The starting design was a 76-residue minibinder, two helices joined by a loop, set against a DUF2203 domain-containing protein from Chloroflexota. All structures and outcomes here were computed, and none was measured in an experiment.

Target: MSEKLRYFTFEQANAMVRMIRPMMAEILRLRQLILDRQPEVWPVVEKAAGNGGSREASLAAREFQRLDSLVREIQATGAVIKDINHGLVDFPAMKEEREVYLCWKYGEEEIRFWHEIDTGFASRQPWE

Starting binder: MDEENIKEIKEIMEKSKELIKKLEKDIESKFPKEYFELRRLFTAAYIAAYNPDPKEVKEELKKLKKELEEYEKKIQ

Modelled complex:
């Protein structure tokens, strides 16, 4: 009853973009850093055993935990991450009394587009 | 060191990365949850390479392989 879905005004969504932008930048960095890990499994395991076995694993775990934490933090604002590879984020909003998404892609200075709930990035239209 | 575990770790990392790259071809892929989870599988397999207990590794890889197969079928 007291829990409600969050709708953003255009101004609220843009204010949130300022907060989200550095988090998304870190998500984009971490998503590539994680995939760049390529152990020579045997030699790395030998070195890890000599150093207590955990330094490389701990680093990888922290990187993924950080990525996951950032995603969850953004979603806790009520924003919806539609594509972590391209930094695509939608903000539930109301336009003329119907639900829409305000659409922001990392790299854009501010929100300038929207689309219908059942559509996506390719269908974006200028807000106003 | 269990050579079968090492081979399976490599296979899981390679396949998950392959599927991730497949999904990255289009903006706003139809599988955003699976795309995120494939990164978790990649990381878990990488971490398994540093676990000195081969039985724990074998059990973990069994779970990861099952999840990976399910995601691969869904993405097909």
């Amino acid at each position: 009853m007291s829990e409600k879905l969050r709708y953003f005004t255009f101004e609220q969504a843009n204010a949130m973009v300022r907060m989200i932008r550095p988090m998304m930048a870190e998500i984009l960095r971490l998503r590539q850093l994680i995939l760049d890990r390529q152990p020579e499994v045997w030699p790395v395991v030998e070195k890890a055993a000599g150093n207590g076995g955990s330094r490389e694993a701990s680093l990888a775990a922290r990187e993924f935990q950080r990525l996951d934490s950032l995603v969850r933090e953004i979603q806790a604002t009520g924003a919806v991450i539609k594509d972590i590879n391209h930094g695509l984020v939608d903000f539930p909003a109301m336009k003329e009394e119907r639900e829409v998404y305000l659409c922001w892609k990392y790299g854009e200075e501010e929100i300038r587009f929207w689309h219908e709930i059942d559509t996506g990035f390719a269908s974006r239209q200028p807000w106003e | 060191m269990d050579e079968e575990n090492i081979k399976e770790i490599k296979e899981i990392m390679e396949k998950s990365k392959e599927l991730i790259k497949k999904l990255e071809k289009d903006i706003e892929s139809k599988f955003p949850k699976e795309y995120f989870e494939l990164r978790r599988l990649f990381t878990a397999a990488y971490i398994a390479a540093y676990n000195p207990d081969p039985k724990e590794v074998k059990e973990e890889l069994k779970k990861l392989k099952k999840e990976l197969e399910e995601y691969e079928k869904k993405i097909q």

The binder's second helix supplied most of the interface, lying along a largely nonpolar helical surface that included target Ile34, Leu35, Ala57, Ala60 and Phe64. Its loop reached target Asp83, His86, Leu88 and Phe121, while its first helix touched target Leu35, Trp42 and Asn85. Each round modified the best design so far, called the parent.

## Round 1: Y50H

Binder Tyr50, on the second helix, rested against target Ala48, Glu56 and Ala57. The Y50H variant was predicted to bind far worse and was dropped. Histidine touched target Ser54 and Ala57, and binder Ile6 came off target Trp42. The smaller, more polar ring may have seated this end differently, though the contacts hardly explain so large a loss.

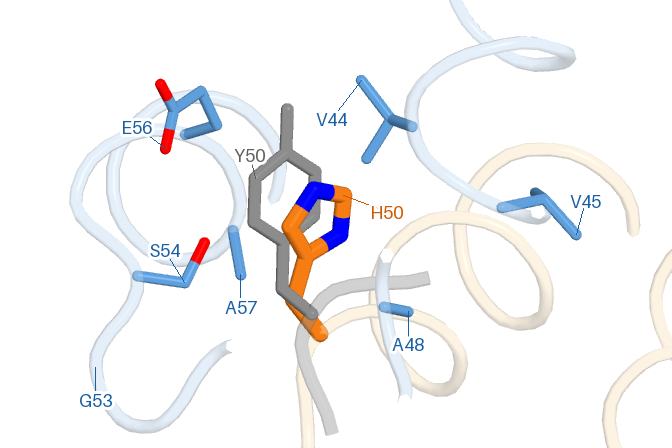
Y50H, with the old side chain gray, the new one orange, and target residues including Ala48, Ser54, Glu56 and Ala57 blue. Each close-up shows one of several predicted models, with close polar atoms joined by dashes; the text counts only contacts that most of the models share.

## Round 2: E28N

In the binder's loop, Glu28 touched target Lys82, Leu88 and Gly120, close to the like charge of Asp90. It hydrogen-bonded to the backbone of target Phe121 and, through its own backbone, to Asp83. Per the model, E28N probably impaired recognition severely, so the parent stayed. The variant could not be placed reliably on the target, leaving only a guess that the lost negative charge had helped anchor the loop.

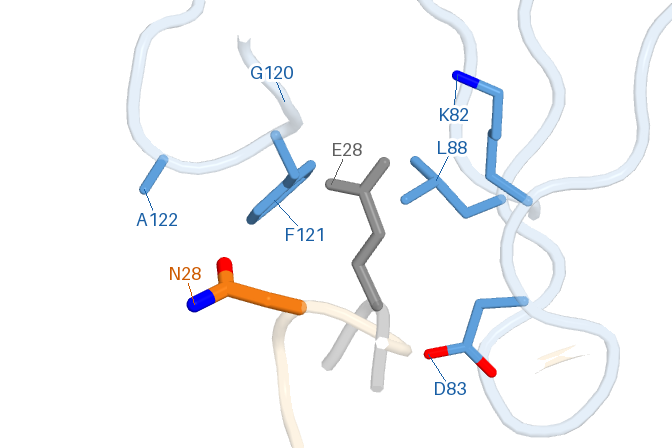
E28N laid onto the parent's pose, near target Lys82, Asp83, Leu88 and Phe121.

## Round 3: Y35Q

Binder Tyr35, early in the second helix, lay against target Ile84 and Asn85 and hydrogen-bonded to the latter. Y35Q was predicted to be highly beneficial for binding, and the variant became the parent. Glutamine kept the Ile84 contact and the Asn85 bond, while binder Pro32 reached target Lys82 and binder Tyr46 reached target Gln38. A slimmer polar side chain probably let the helix settle better against this target loop.

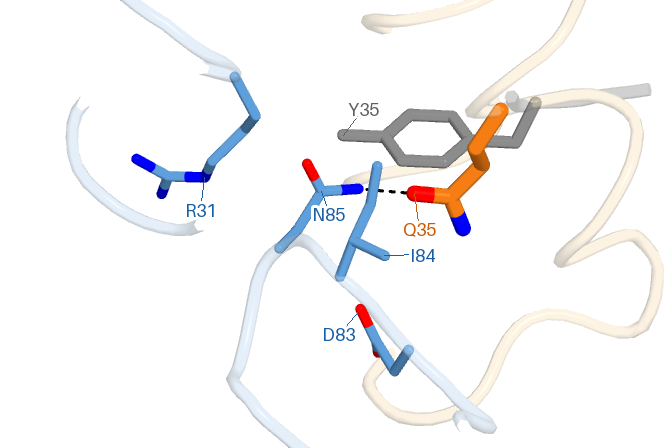
Y35Q beside target Arg31, Asp83, Ile84 and Asn85.

## Round 4: D2T/I6H/E28D/Y50R

Binder Asp2 had no steady partner, Ile6 touched target Trp42, Glu28 now formed a salt bridge with target Lys82, and Tyr50 lay on target Ser54, Glu56 and Ala57. With D2T/I6H/E28D/Y50R, the modelled grip tightened, and all four substitutions were carried forward.

Thr2 stayed free and His6 grazed target Glu40. Asp28 gave up the salt bridge but kept the bonds to target Asp83 and Phe121, and no longer sat close to Asp90. Arg50 paired with target Glu40, and binder Tyr46 gained a hydrogen bond to target Arg37, although the first helix left target Trp42. Better charge matching is a plausible reason, but no single substitution can be credited.

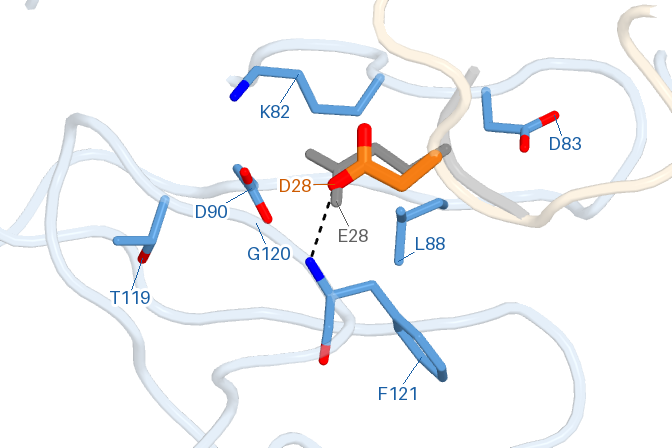
E28D among target Lys82, Asp83, Leu88, Asp90 and Phe121.

## Round 5: I27Y/S29N/F36Y/Y46M

Binder Ile27 nestled against target His86, Lys105 and Phe121, and Ser29 brushed target Asp83. Binder Phe36 covered target Phe64, Leu67, Asp68 and Val71, while Tyr46 hydrogen-bonded to target Arg37 and Glu56. The I27Y/S29N/F36Y/Y46M change hurt predicted binding badly and was discarded.

Tyr27 only skimmed the target, and binder Asp28 lost its hydrogen bonds, with Asn29 now bonding to the target Phe121 backbone. Tyr36 traded nonpolar contacts for a bond to target Asp68, and Met46 kept some packing but no hydrogen bonds. A disturbed loop may have been the main cost, though the effects cannot be separated.

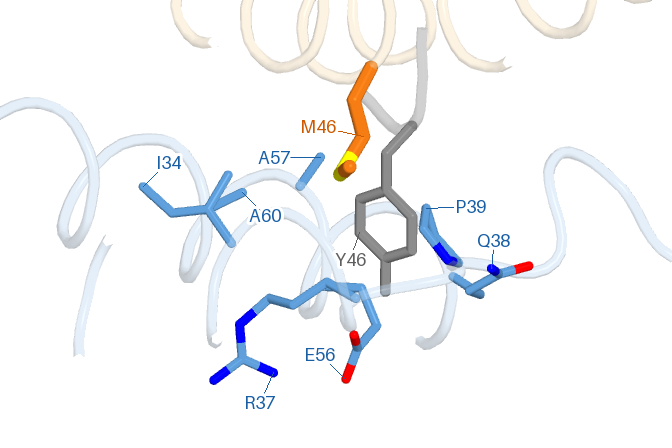
Y46M near target Arg37, Glu56, Ala57 and Ala60.

## Round 6: E24T

Binder Glu24, late in the first helix, touched target Asn85 and bonded through its backbone to target His86. The E24T form was computed to grip much less tightly and was not kept. Threonine still touched Asn85, but the His86 bond disappeared, as did those from binder Gln35 to target Asp83 and binder Arg39 to target Arg31. A short, beta-branched residue suits a helix poorly and may have shifted this whole polar network.

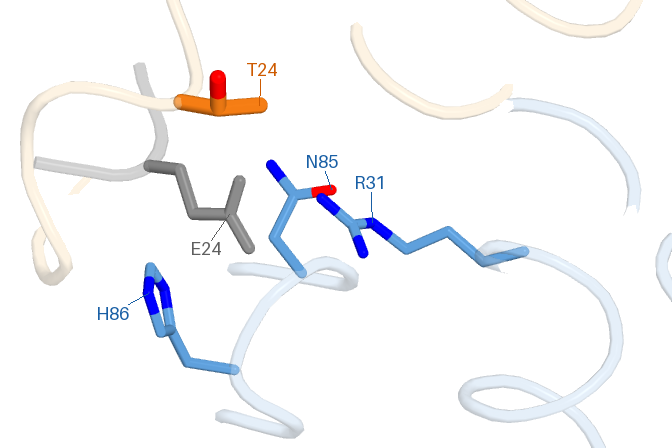
E24T beside target Arg31, Asn85 and His86.

## Round 7: R39Y

Binder Arg39, on the second helix, lay against target Arg31, Leu35 and Ile84, bonding to Asn85 and the Arg31 backbone. The R39Y variant was predicted to bind better and became the parent. Tyrosine kept those partners, hydrogen-bonded to both Arg31 and Asn85, and also reached target Phe64, though some packing farther along the helix was lost. The gain probably came from removing a positive charge beside target Arg31 while fitting a ring among nonpolar neighbours.

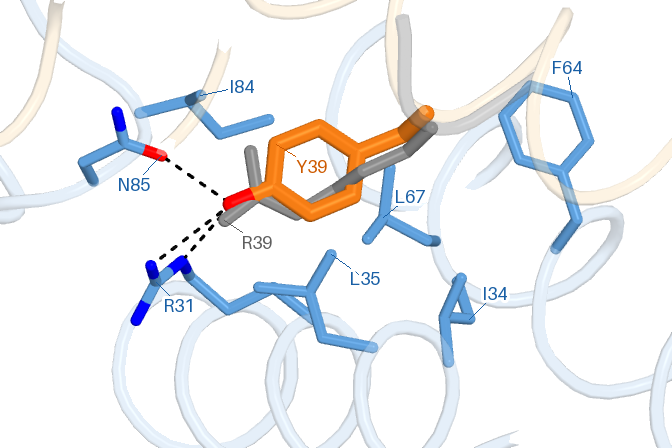
R39Y among target Arg31, Leu35, Phe64, Ile84 and Asn85.

## Round 8: K21E/F42Y/Y46L/R50L

Binder Lys21 made no lasting contact, Phe42 sat on target Ile34, Leu35 and Arg37, Tyr46 on target Arg37, Ala57 and Ala60, and Arg50 now only on target Ala57. Per the model, K21E/F42Y/Y46L/R50L probably left recognition intact, and the parent was retained. Glu21 remained free, Tyr42 bonded to the backbone of target Leu35 and Arg37, and both leucines touched target Ala57. Nonpolar packing seemed sufficient at positions 46 and 50, although gains and losses could have cancelled.

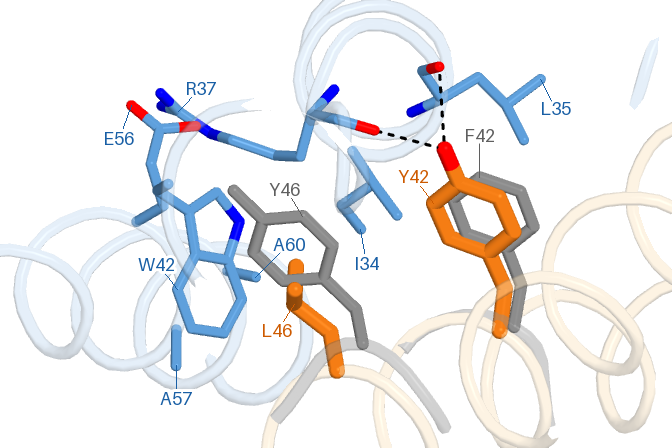
Y46L and F42Y near target Leu35, Arg37, Trp42 and Ala57.

## Round 9: Y39K

Binder Tyr39 bridged target Arg31, Leu35, Phe64, Ile84 and Asn85. Relative to the parent, Y39K was predicted to be strongly detrimental, so tyrosine stayed. Lysine touched only target Arg31 and Ile84, made no hydrogen bonds and put a positive charge back beside Arg31. With arginine and lysine both behind tyrosine, this site appeared to prefer a neutral ring with a polar tip.

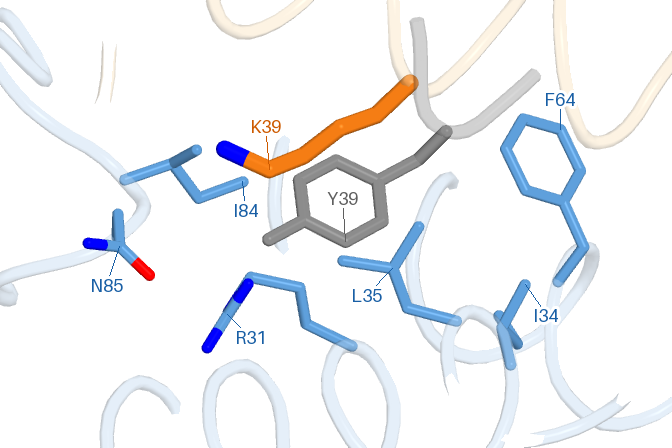
Y39K among target Arg31, Leu35, Phe64, Ile84 and Asn85.

## Round 10: I47E

Binder Ile47, on the second helix, touched only target Ala57. After I47E, the modelled grip remained about as it was, and the parent was unchanged. Glutamate hydrogen-bonded to target Ser58 and touched Ala61, so a polar contact may have made up for a small nonpolar one.

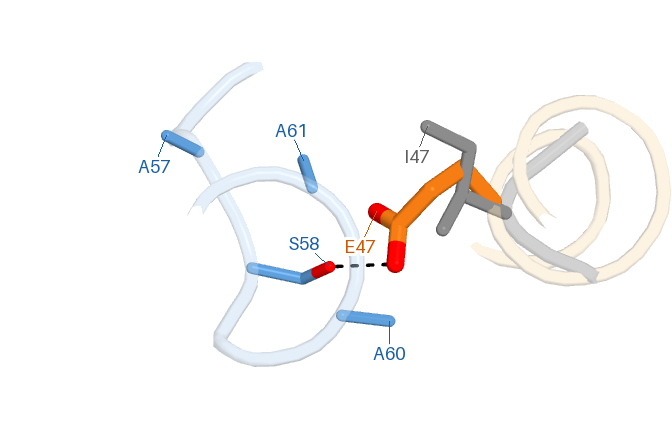
I47E beside target Ala57, Ser58, Ala60 and Ala61.

## Round 11: F42Y

The ring of binder Phe42 lay across target Ile34, Leu35 and Arg37. On its own, the F42Y change was neutral for predicted binding and was not adopted. Tyrosine stayed on Ile34 and Leu35 and bonded to the target backbone at Leu35 and Arg37. Those bonds may only have repaid the cost of taking the hydroxyl out of water.

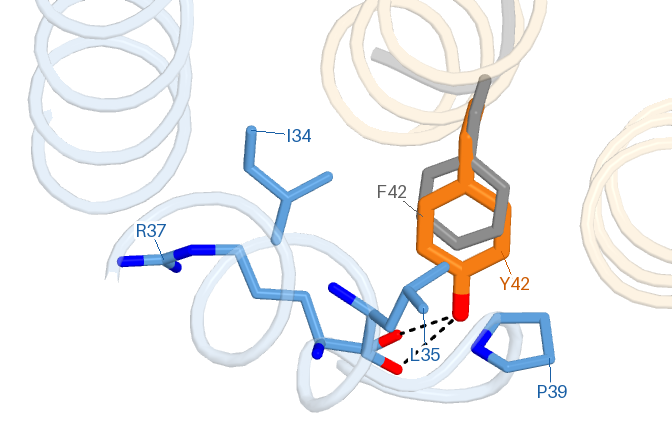
F42Y against target Ile34, Leu35, Arg37 and Pro39.

## Round 12: A49S

Binder Ala49, on the second helix, had no consistent contact with the target. The A49S form was computed to grip about as tightly, and the parent stayed. Serine found no partner either, so the position probably mattered little, despite some added contacts elsewhere.

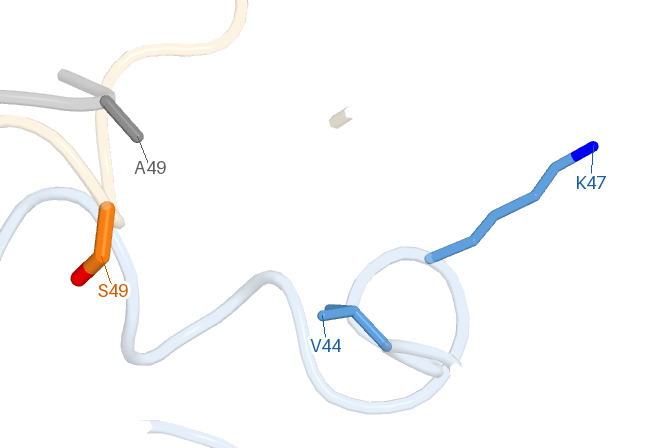
A49S with target Val44 and Lys47.

## Round 13: R50L

Binder Arg50 rested on target Ala57, without its earlier salt bridge. The R50L variant was predicted to bind about as well and was not carried forward. Leucine touched target Trp42, Gly53, Glu56 and Ala57, and binder Tyr46 bonded to target Glu56, but binder Tyr39 lost target Phe64. The positive charge thus seemed dispensable in this parent, and broader packing here brought no net gain.

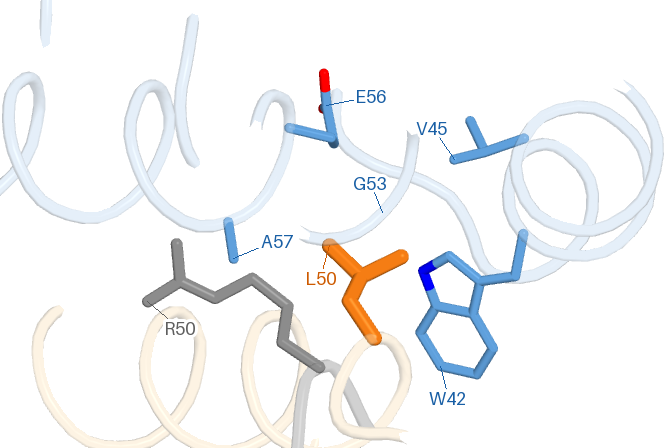
R50L, with the parent laid onto the new pose, near target Trp42, Gly53, Glu56 and Ala57.

## Round 14: R40V

Binder Arg40, on the second helix, leaned on target Phe64. Per the model, R40V probably impaired recognition greatly, and arginine was kept. No dependable bound arrangement emerged, so any explanation is tentative. Arginine can lay its long chain and charged head against an aromatic ring, whereas valine has little reach and is less favorable in a helix.

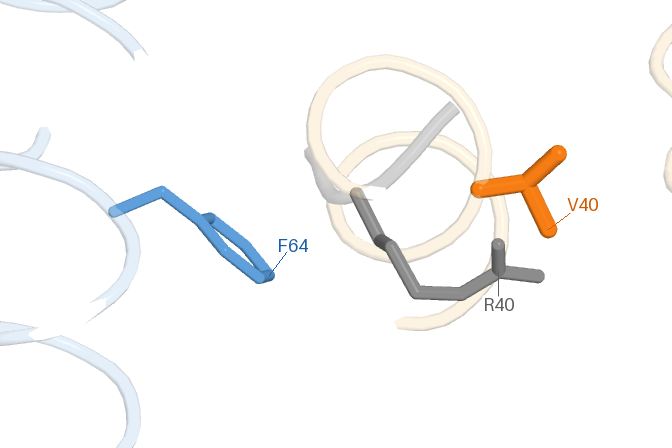
R40V beside target Phe64.

## Round 15: H6F/I27L/Q35R/R40I

Binder His6 touched target Val41, Ile27 met target His86, Lys105 and Phe121, Gln35 bonded to target Asp83 and the Ile84 backbone, and Arg40 lay on target Phe64. H6F/I27L/Q35R/R40I was predicted to be very detrimental to binding and was dropped.

Phe6 spread over target Pro39 through Trp42, Leu27 lost target Lys105, Arg35 formed a salt bridge with target Asp83, and Ile40 still touched Phe64. Binder Asp28 lost its Asp83 bond and its packing on target Leu88 and Phe121. An unseated loop or another beta-branched residue at position 40 could have contributed, but neither was isolated.

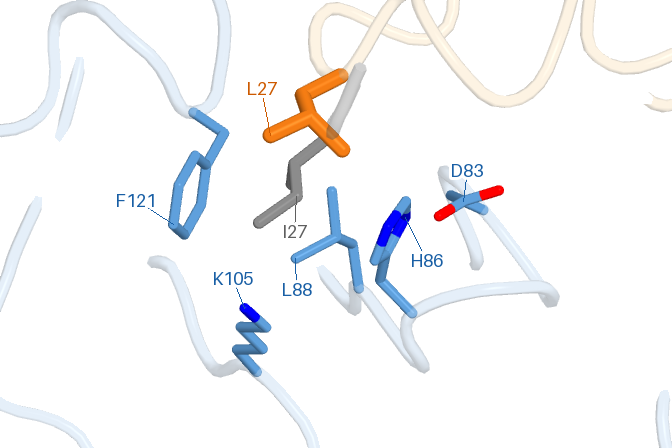
I27L near target His86, Leu88, Lys105 and Phe121.

## Round 16: F42W

Binder Phe42 still covered target Ile34, Leu35 and Arg37. F42W loosened the predicted grip, so phenylalanine remained. Tryptophan kept Ile34 and Arg37 but lost Leu35, and binder Lys10 left target Pro39. Since tyrosine had been tolerated, the double ring was probably too bulky to sit the same way.

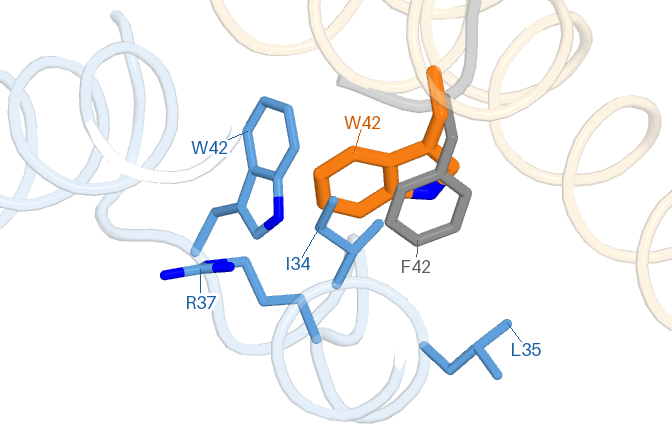
F42W beside the target's Ile34, Leu35, Arg37 and Trp42.

## Round 17: Y46L

Binder Tyr46 lay on target Arg37, Ala57 and Ala60. The Y46L change alone was neutral for modelled binding, leaving the parent in place. Leucine touched target Arg37, Pro39 and Ala57, while binder Thr43 picked up target Ala60. A medium-sized nonpolar side chain apparently sufficed, without the ring or its hydroxyl.

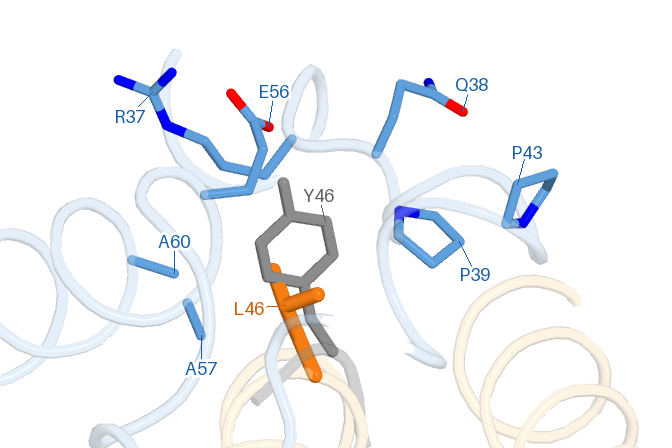
Y46L among target Arg37, Pro39, Ala57 and Ala60.

## Round 18: I20L

Binder Ile20, on the first helix, touched target Leu35. The I20L form was predicted to grip about as tightly and was not taken up. Leucine kept that contact and added a bond from its backbone to target Asn85. Either isomer seemed able to cover this nonpolar spot.

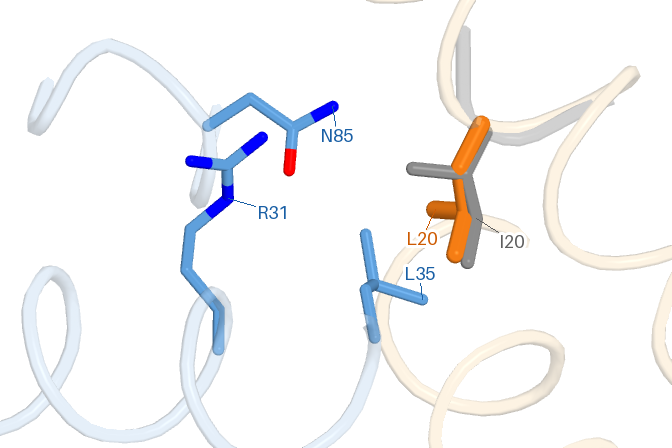
I20L near target Arg31, Leu35 and Asn85.

## The best design and what the target wants

The best design was the parent from round 7, carrying D2T/I6H/E28D/Y35Q/R39Y/Y50R. It was predicted to bind far better than the start, with a confidently modelled interface.

Final binder: MTEENHKEIKEIMEKSKELIKKLEKDIDSKFPKEQFELYRLFTAAYIAARNPDPKEVKEELKKLKKELEEYEKKIQ

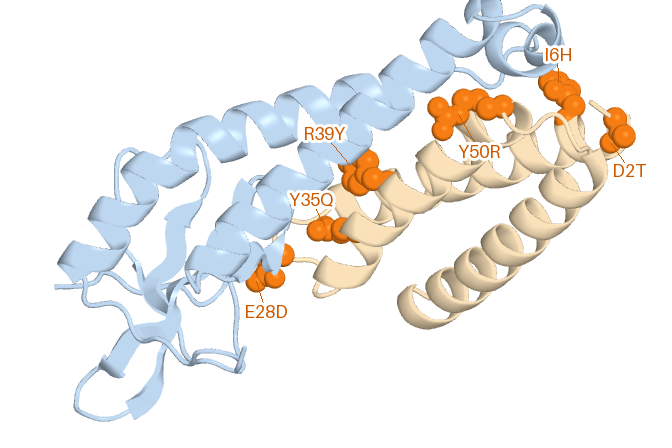
The final complex, with the target pale blue, the binder pale orange, and side chains that differ from the start as orange spheres.

The predictions favored a binder whose loop stayed seated around target Asp83, His86, Leu88 and Phe121. That meant glutamate over threonine at binder position 24, an acidic residue at 28 and glutamine over tyrosine at 35. Ile27 also belonged to this patch, though it was only ever replaced alongside other residues. On the second helix, they favored Tyr39 beside target Arg31, the long Arg40 on target Phe64, and a single aromatic ring at 42 over target Ile34 and Leu35. Binder Phe36 also covered Phe64 but was never varied alone.

Binder positions 20, 46, 47, 49 and 50 were more forgiving, with leucine tolerated at 20, 46 and 50, glutamate at 47 and serine at 49, although histidine at 50 fared badly in the starting design. The predictions also argued against a positive charge at 39, asparagine at 28, short beta-branched residues at 24 or 40, and tryptophan at 42. Extra hydrogen bonds or wider packing did not by themselves improve predicted binding.